A minibinder for a Bacteroidota cyclic nucleotide-binding domain

This site on a cyclic nucleotide-binding domain-containing protein from Bacteroidota poses a mixed chemical problem. Its strands present backbone groups that need hydrogen-bond partners, while its helices set aromatic and aliphatic side chains among charged ones. A 71-residue binder must accommodate both. All structures and binding effects here are computational judgments from a model, not measurements.

Target: MLRVFALTEDGKEITQWISTKGFFVTELMGFFFNQPNRWTIQAFTEVELLSISKTDYIKLCHEFPKWIEIEKQFIIKCFAMMENRIFSHLSMTAEERYNQYFEQNKELFHQVPLQYIASVLGMSPETFSRIRKRQTENS

Starting binder: DDELEAFLDEVLDEIKSSDDVDDDQKDAARALVAAAAKMGKIKKTKVKAAKGKDGGKISSNFPFVVAYDNN

Backbone model:
Amino acid sequence: MLRVFALTEDGKEITQWISTKGFFVTELMGFFFNQPNRWTIQAFTEVELLSISKTDYIKLCHEFPKWIEIEKQFIIKCFAMMENRIFSHLSMTAEERYNQYFEQNKELFHQVPLQYIASVLGMSPETFSRIRKRQTENS
Amino acid sequence: DDELEAFLDEVLDEIKSSDDVDDDQKDAARALVAAAAKMGKIKKTKVKAAKGKDGGKISSNFPFVVAYDNN
């Protein structure tokens, strides 16, 4: 399993995304704009990766022009996911975000360090622990 | 190459059977992997698990990856 994270200026880890088997993962600024990476992609379990270099990816786009349309659709879907996540942060309580994520990702709660999940949900470890304890006691 | 193709087929079959992954994402993944394999440009790497913020980092030399979790 992979996570995408960055550090704040004071050294706090912000986990943006937890990626499982079958997901595409890249650092967008470095990949598309030749800019310094803002996000770190890290394996927190042992993984085998299939990867392509940027140079070879550019050659792929030349050899297979239809990929540009496929890439566009993929980026639009990723953007829609980010829009939904923003809406959840604007419209939901911490407990509502926890419950939604838990229903959609139950197996991750057994596989992922819970502090990464708390960070993805935009809540402190303490708040996450209280909500988790309440939810497991009510189940 | 035959071993890589068999490995790609196994990964793509695993993606295809997953209910957690959108069908359009599966089709995009399959198209990219197939095209890159045809060009002989896919690299398979094994990455050890990290603990905390250090180690297990994906190299900036491979900015586009398909995650494949063994464990």

Each variant is made from the incumbent, the best design so far, and compared with it. Mutations always refer to the binder.

(1) Ala36Leu, Pro63Gly, Phe64Asn and Ala67Leu leave predicted binding about as it is. The binder's second strand slips register: Gly63 takes over the backbone bond to target Ile52, and Asn64 pairs with target Val25. Neither replaces the old phenylalanine's packing against target Phe24, Phe31 and Tyr57, a loss that the new contacts may only offset. The starting design remains the incumbent.

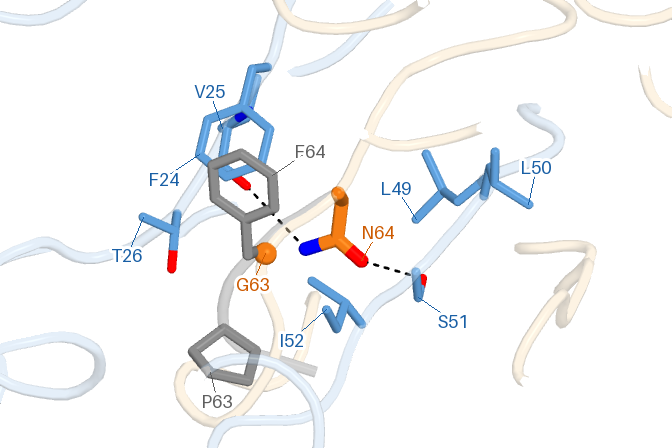
Phe64Asn and Pro63Gly near target Val25, Ser51 and Ile52, with old side chains gray, new ones orange and target residues blue. Throughout, dashed lines are the polar contacts of just the one model drawn; the text counts only contacts that most of the models share.

(2) The variant with Ile15Ser, Ala29Ile, Lys41Glu and Ala50Val is predicted to associate less readily and is dropped. Its placement is too uncertain for new contacts to be assigned. Lys41 lies against target Asp56 in the incumbent, so glutamate there might be repelled.

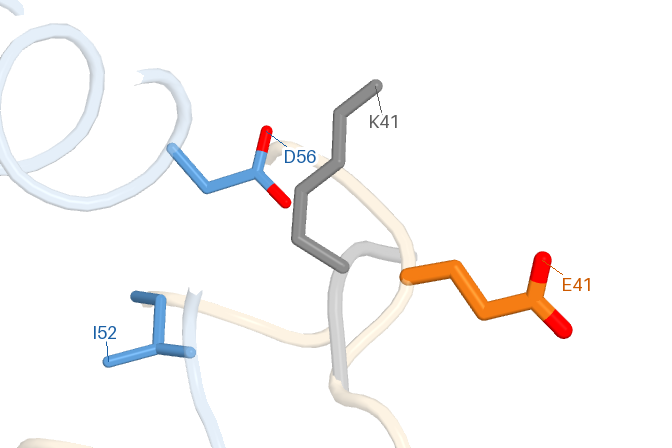
Lys41Glu with target Ile52 and Asp56.

(3) After Pro63Leu and Phe64Ser, predicted binding is greatly improved. Leu63 inherits the old phenylalanine's place against target Phe24, Thr26, Phe31 and Tyr57, along with its backbone bond to Ile52. Ser64 pairs with target Val25 and hydrogen-bonds to Ser51. The shift resembles that in variant 1, but a hydrophobic side chain now fills the aromatic patch, which plausibly explains the difference. Both mutations are carried forward.

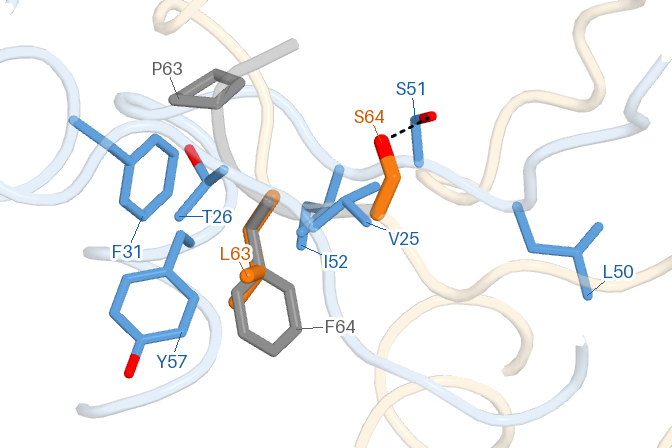
Pro63Leu and Phe64Ser among target Val25, Phe31, Ser51, Ile52 and Tyr57.

(4) Here Ala28Arg and Leu63Phe are examined, and modelled binding is sharply diminished. In the second helix, Arg28 gives up alanine's contacts with target Phe24 and Trp67 and lies against the like-charged Lys77. Phe63 keeps leucine's partners and adds target Phe32, but binder Leu32 loses target Tyr57 and Leu60. Either larger residue may be displacing the helix, and neither is kept.

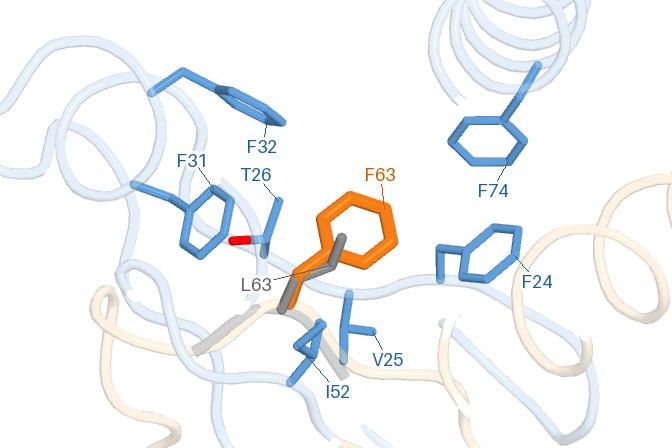
Leu63Phe near target Phe24, Thr26, Phe31 and Phe32.

(5) Relative to the incumbent, Ser60Glu and Val66Ile make a better predicted binder. Glu60 preserves a loop hydrogen bond to target Asn37. Ile66, in the second strand, stays paired with target Gly22 and Phe23 while trading Val25 and Leu49 for Ser19 and Val47. In the first helix, binder Leu8 moves from target Leu50 to Lys66 and Ile70, possibly a better seat for it. This variant becomes the incumbent.

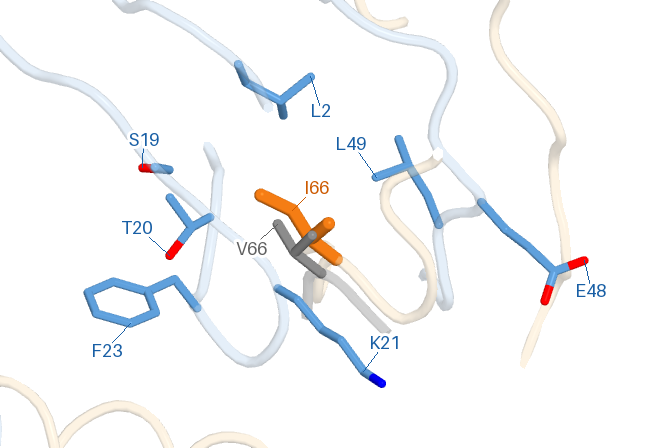
Val66Ile near target Leu2, Ser19, Thr20 and Lys21.

(6) Gln25His and Val33Ile, both in the second helix, weaken predicted binding. His25 retains target Phe23 and Phe74 but loses glutamine's hydrogen bond to the Phe24 backbone. Ile33 meets target Leu50, as valine does. Binder Leu8 returns to target Leu50, which may matter more than either local change. The pair is set aside.

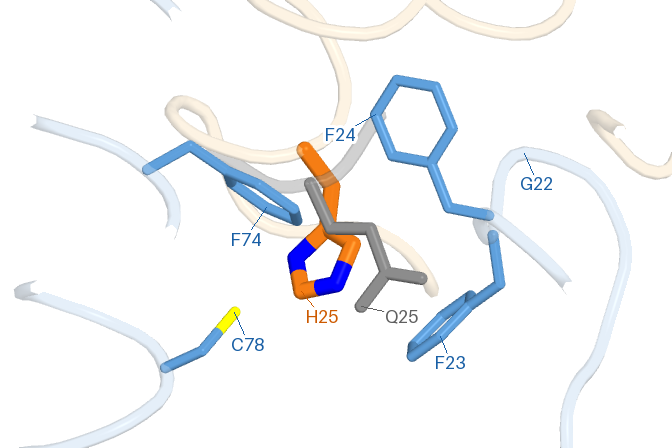
Gln25His near target Phe23, Phe24 and Phe74.

(7) With Ala31Met, Ala36Leu, Leu63Gln and Asn70Arg, the binder is predicted to associate far less readily. The pose shifts, polar Gln63 abandons the aromatic patch for target Gly30 and Gln35, and Met31 loses alanine's contact with target Trp67. Leu36 reaches target Leu60 and Trp67, and Arg70 forms a salt bridge with target Glu48, but these gains apparently cannot compensate. The incumbent stands.

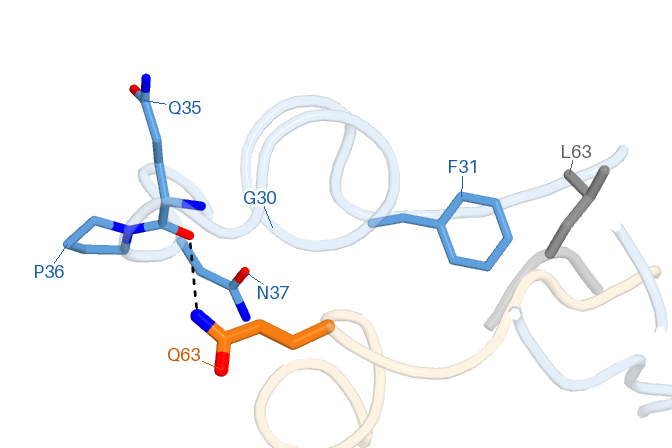
Leu63Gln near target Gly30, Phe31 and Gln35, with the old binder laid onto the new pose.

(8) Following Ile15Asp, Ser18Val, Ala28Met and Asn70Thr, computed binding is reduced. Asp15 and Val18 both lose backbone bonds to target Lys77, and position 15 no longer rests on target Gln73. Met28 trades target Phe24 and Trp67 for Ile70, Gln73 and Lys77, while Thr70 stays on target Glu46. A loosened end of the first helix is one possible cause. None is retained.

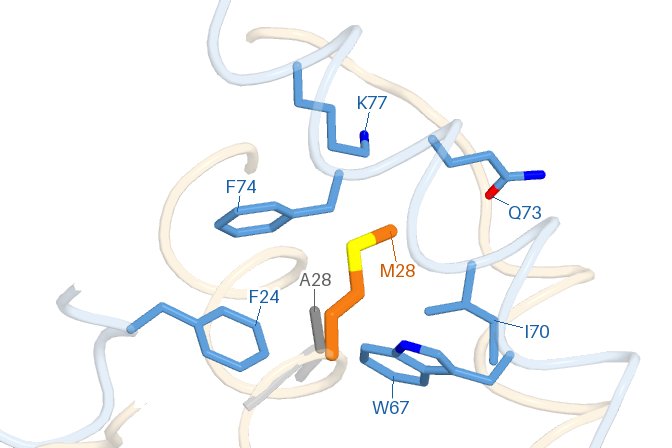
Ala28Met among target Phe24, Trp67, Ile70, Gln73, Phe74 and Lys77.

(9) Leu8Glu, Lys41His, Gly56Ile and Asn61Gln together diminish modelled binding greatly. Glu8 loses leucine's hold on target Phe64, Lys66 and Ile70, as might be expected of a charge on a largely nonpolar surface. His41 keeps only a hydrogen bond in place of the salt bridge to target Asp56. In the loop, Ile56 adds packing on target Leu2 and Ile41, and Gln61 bonds to the target Lys54 backbone, yet the set is rejected.

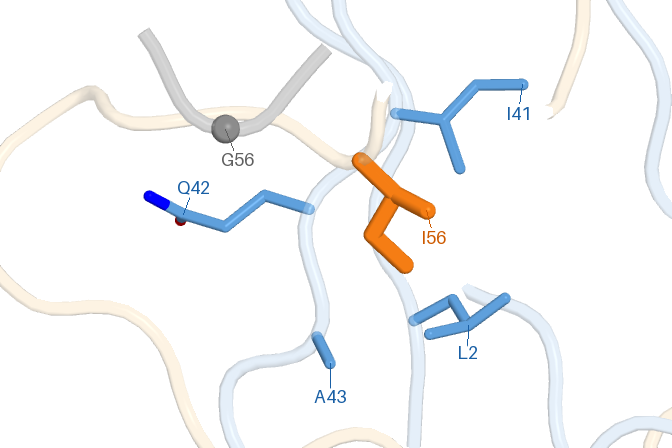
Gly56Ile near target Leu2, Ile41, Gln42 and Ala43, with the old binder laid onto the new pose.

(10) Glu60Ser and Ser64Phe make a poorer predicted binder than the incumbent. Ser60 still bonds to target Asn37. Phe64 keeps the strand pairing but cannot hydrogen-bond to target Ser51, and binder Ile58 loses target Leu2 and Leu49. In this register, the ring may crowd its neighbor. The pair is discarded.

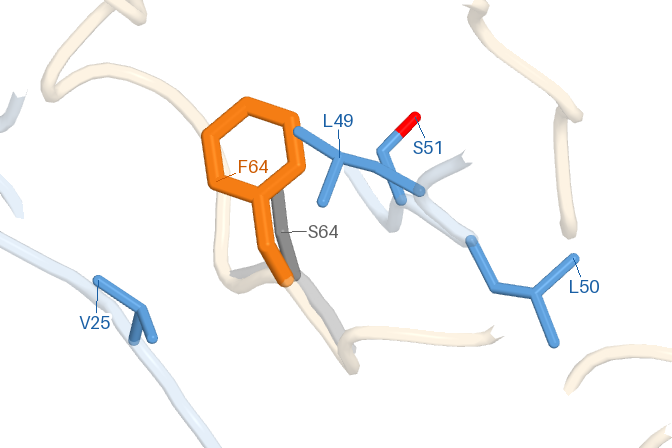
Ser64Phe near target Val25, Leu49 and Ser51.

(11) Gln25Tyr, Ala29Leu, Phe62Leu and Ser64Phe strongly weaken predicted binding. Phe64 reaches target Leu2 and Ile41 but again forfeits the Ser51 hydrogen bond, and Leu62 loses target Ile52. Tyr25 moves its hydrogen bond from target Phe24 to Gly22, while Leu29 stays on Phe24. Added bulk in both helix and strand may fit poorly. The incumbent is unchanged.

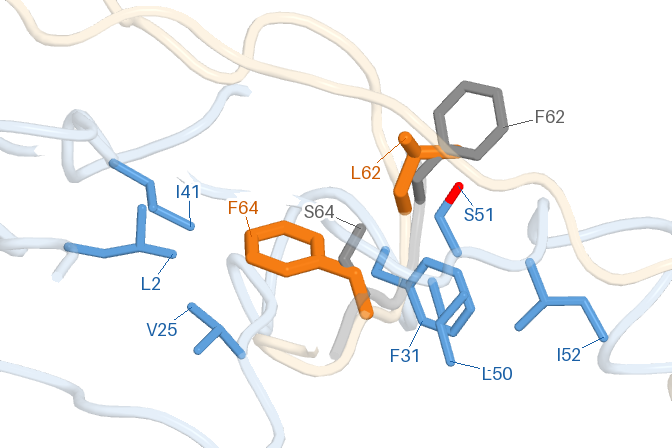
Ser64Phe and Phe62Leu near target Leu2, Ile41, Ser51 and Ile52.

(12) The variant carrying Leu12Gln and Asp69Ser is expected to associate less readily and is not kept. Near the C-terminus, Ser69 reproduces aspartate's bonds to target Met1 and Thr45. Gln12 loses leucine's packing on target Glu69, Ile70 and Gln73, and binder Leu4 and Leu8 also lose their target helix contacts. The first helix's weakened nonpolar face is therefore the likelier cause.

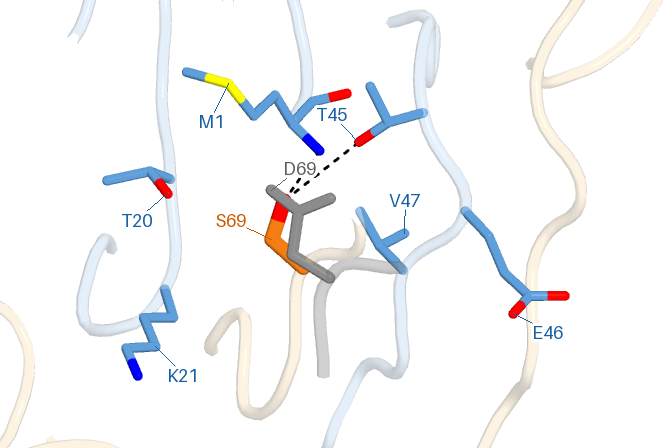
Asp69Ser near target Met1 and Thr45.

(13) With Lys16Glu, Val33Glu, Ile66Phe and Asp69Asn, predicted binding is reduced. Glu16 stays on target Gln73, and Glu33 puts a charge against nonpolar target Leu50. Phe66 exchanges target Leu2 and Ser19 for Met1, while Asn69 loses the bonds to Met1 and Thr45. Any of these could contribute, and all are dropped.

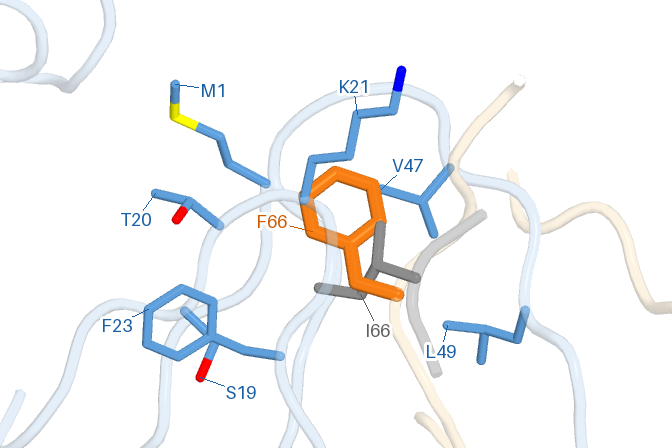
Ile66Phe near target Met1, Ser19, Thr20, Lys21 and Val47.

(14) Lys41Arg and Lys44Arg diminish modelled binding severely. Arg41 preserves the salt bridge to target Asp56, and Arg44, in the first strand, adds one to target Glu48. Binder Ala28 and Leu32 lose target Trp67 and Tyr57, respectively, but the contacts do not explain so large a decline. The lysines stay.

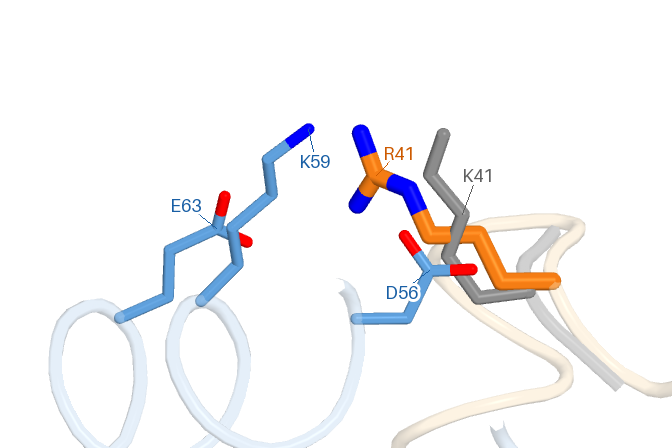
Lys41Arg near target Asp56, Lys59 and Glu63.

(15) Gln25His, Ala29Ser, Ile42Leu and Glu60Ser make a better predicted binder. His25 loses the backbone bond to target Phe24, as in variant 6, but now reaches Cys78. Ser29 adds a hydrogen bond to the target Gly22 backbone, perhaps compensating. Leu42 stays on target Leu50, and Ser60 regains target Gly30. Gln25His and Glu60Ser each appear in a poorer variant above, so context seems to matter. All four are carried forward.

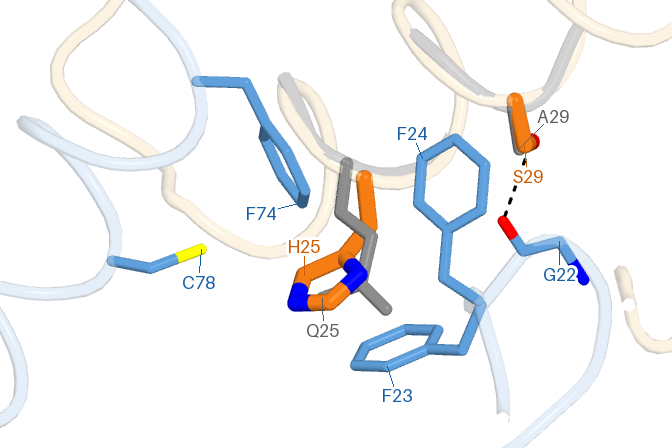
Gln25His and Ala29Ser near target Gly22, Phe23, Phe24, Phe74 and Cys78.

(16) Phe62Gly and Asn70His leave predicted binding essentially unchanged. Gly62 keeps the backbone bond to target Thr26 but gives up packing on Ser51, Ile52 and Ser53. His70 pairs with target Glu46, where asparagine has no stable contact. The ring may be dispensable, or the two effects may cancel. The incumbent holds.

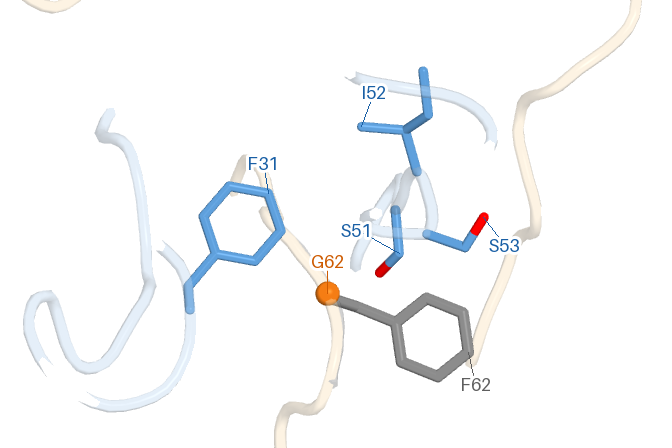
Phe62Gly near target Ser51, Ile52 and Ser53.

(17) The variant with Lys46Gln and Ile58Thr is predicted to associate about as readily as the incumbent, which stays. Gln46, in the first strand, gains a hydrogen bond to target Glu48. Thr58 loses isoleucine's packing on target Leu2, Ile41 and Leu49 but keeps the backbone bond to Ile41, which may be the more important interaction.

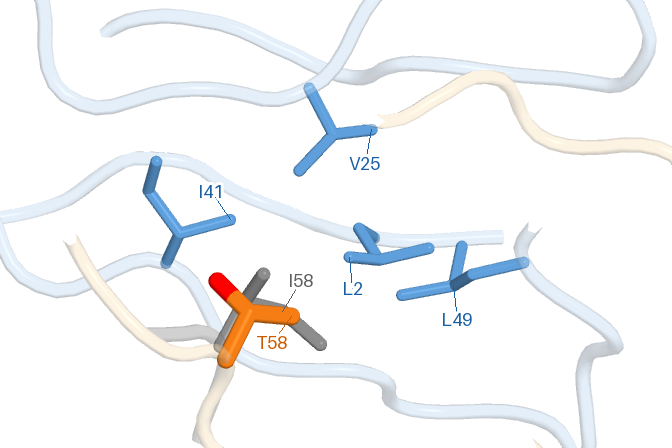
Ile58Thr near target Leu2, Ile41 and Leu49.

The best design overall is variant 15, with a confidently modelled interface and far better predicted binding than the start. It carries Gln25His, Ala29Ser, Ile42Leu, Pro63Leu, Phe64Ser and Val66Ile, with position 60 restored to serine.

Final binder: DDELEAFLDEVLDEIKSSDDVDDDHKDASRALVAAAAKMGKLKKTKVKAAKGKDGGKISSNFLSVIAYDNN

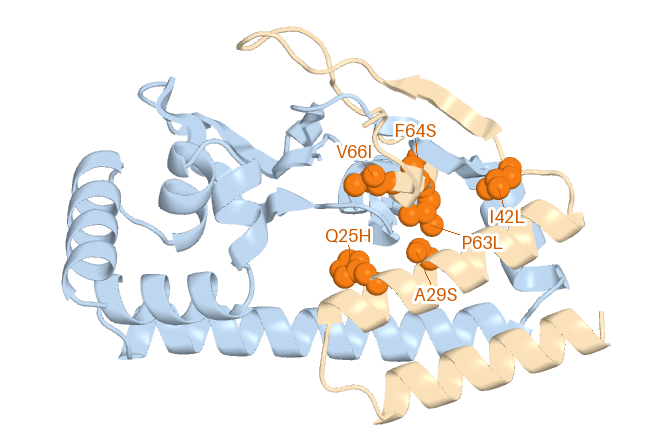
The final complex, with the target pale blue, the binder pale orange and side chains that differ from the start as orange spheres.

For this target, the predictions favor backbone pairing through binder residues 43–47 and 62–67. Within the second strand, they favor leucine at 63 against target Phe24, Phe31 and Tyr57, a small hydrogen-bonding residue at 64 beside target Ser51, and isoleucine at 66. They also favor nonpolar helix faces, with binder Leu8, Leu12 and Ile15 along target Ile70, Gln73 and Phe74, and binder Leu32 on target Tyr57, Leu60 and Trp67. Small residues suit binder positions 28 and 29 against target Phe24.

Although no mutation is tested alone, the predictions argue against polar replacements at binder positions 8, 12, 15 and 63, bulk at 28 and 29, phenylalanine at 63, 64 or 66 in the final register, and arginine at both 41 and 44. Added salt bridges or packing contacts do not by themselves ensure better predicted binding.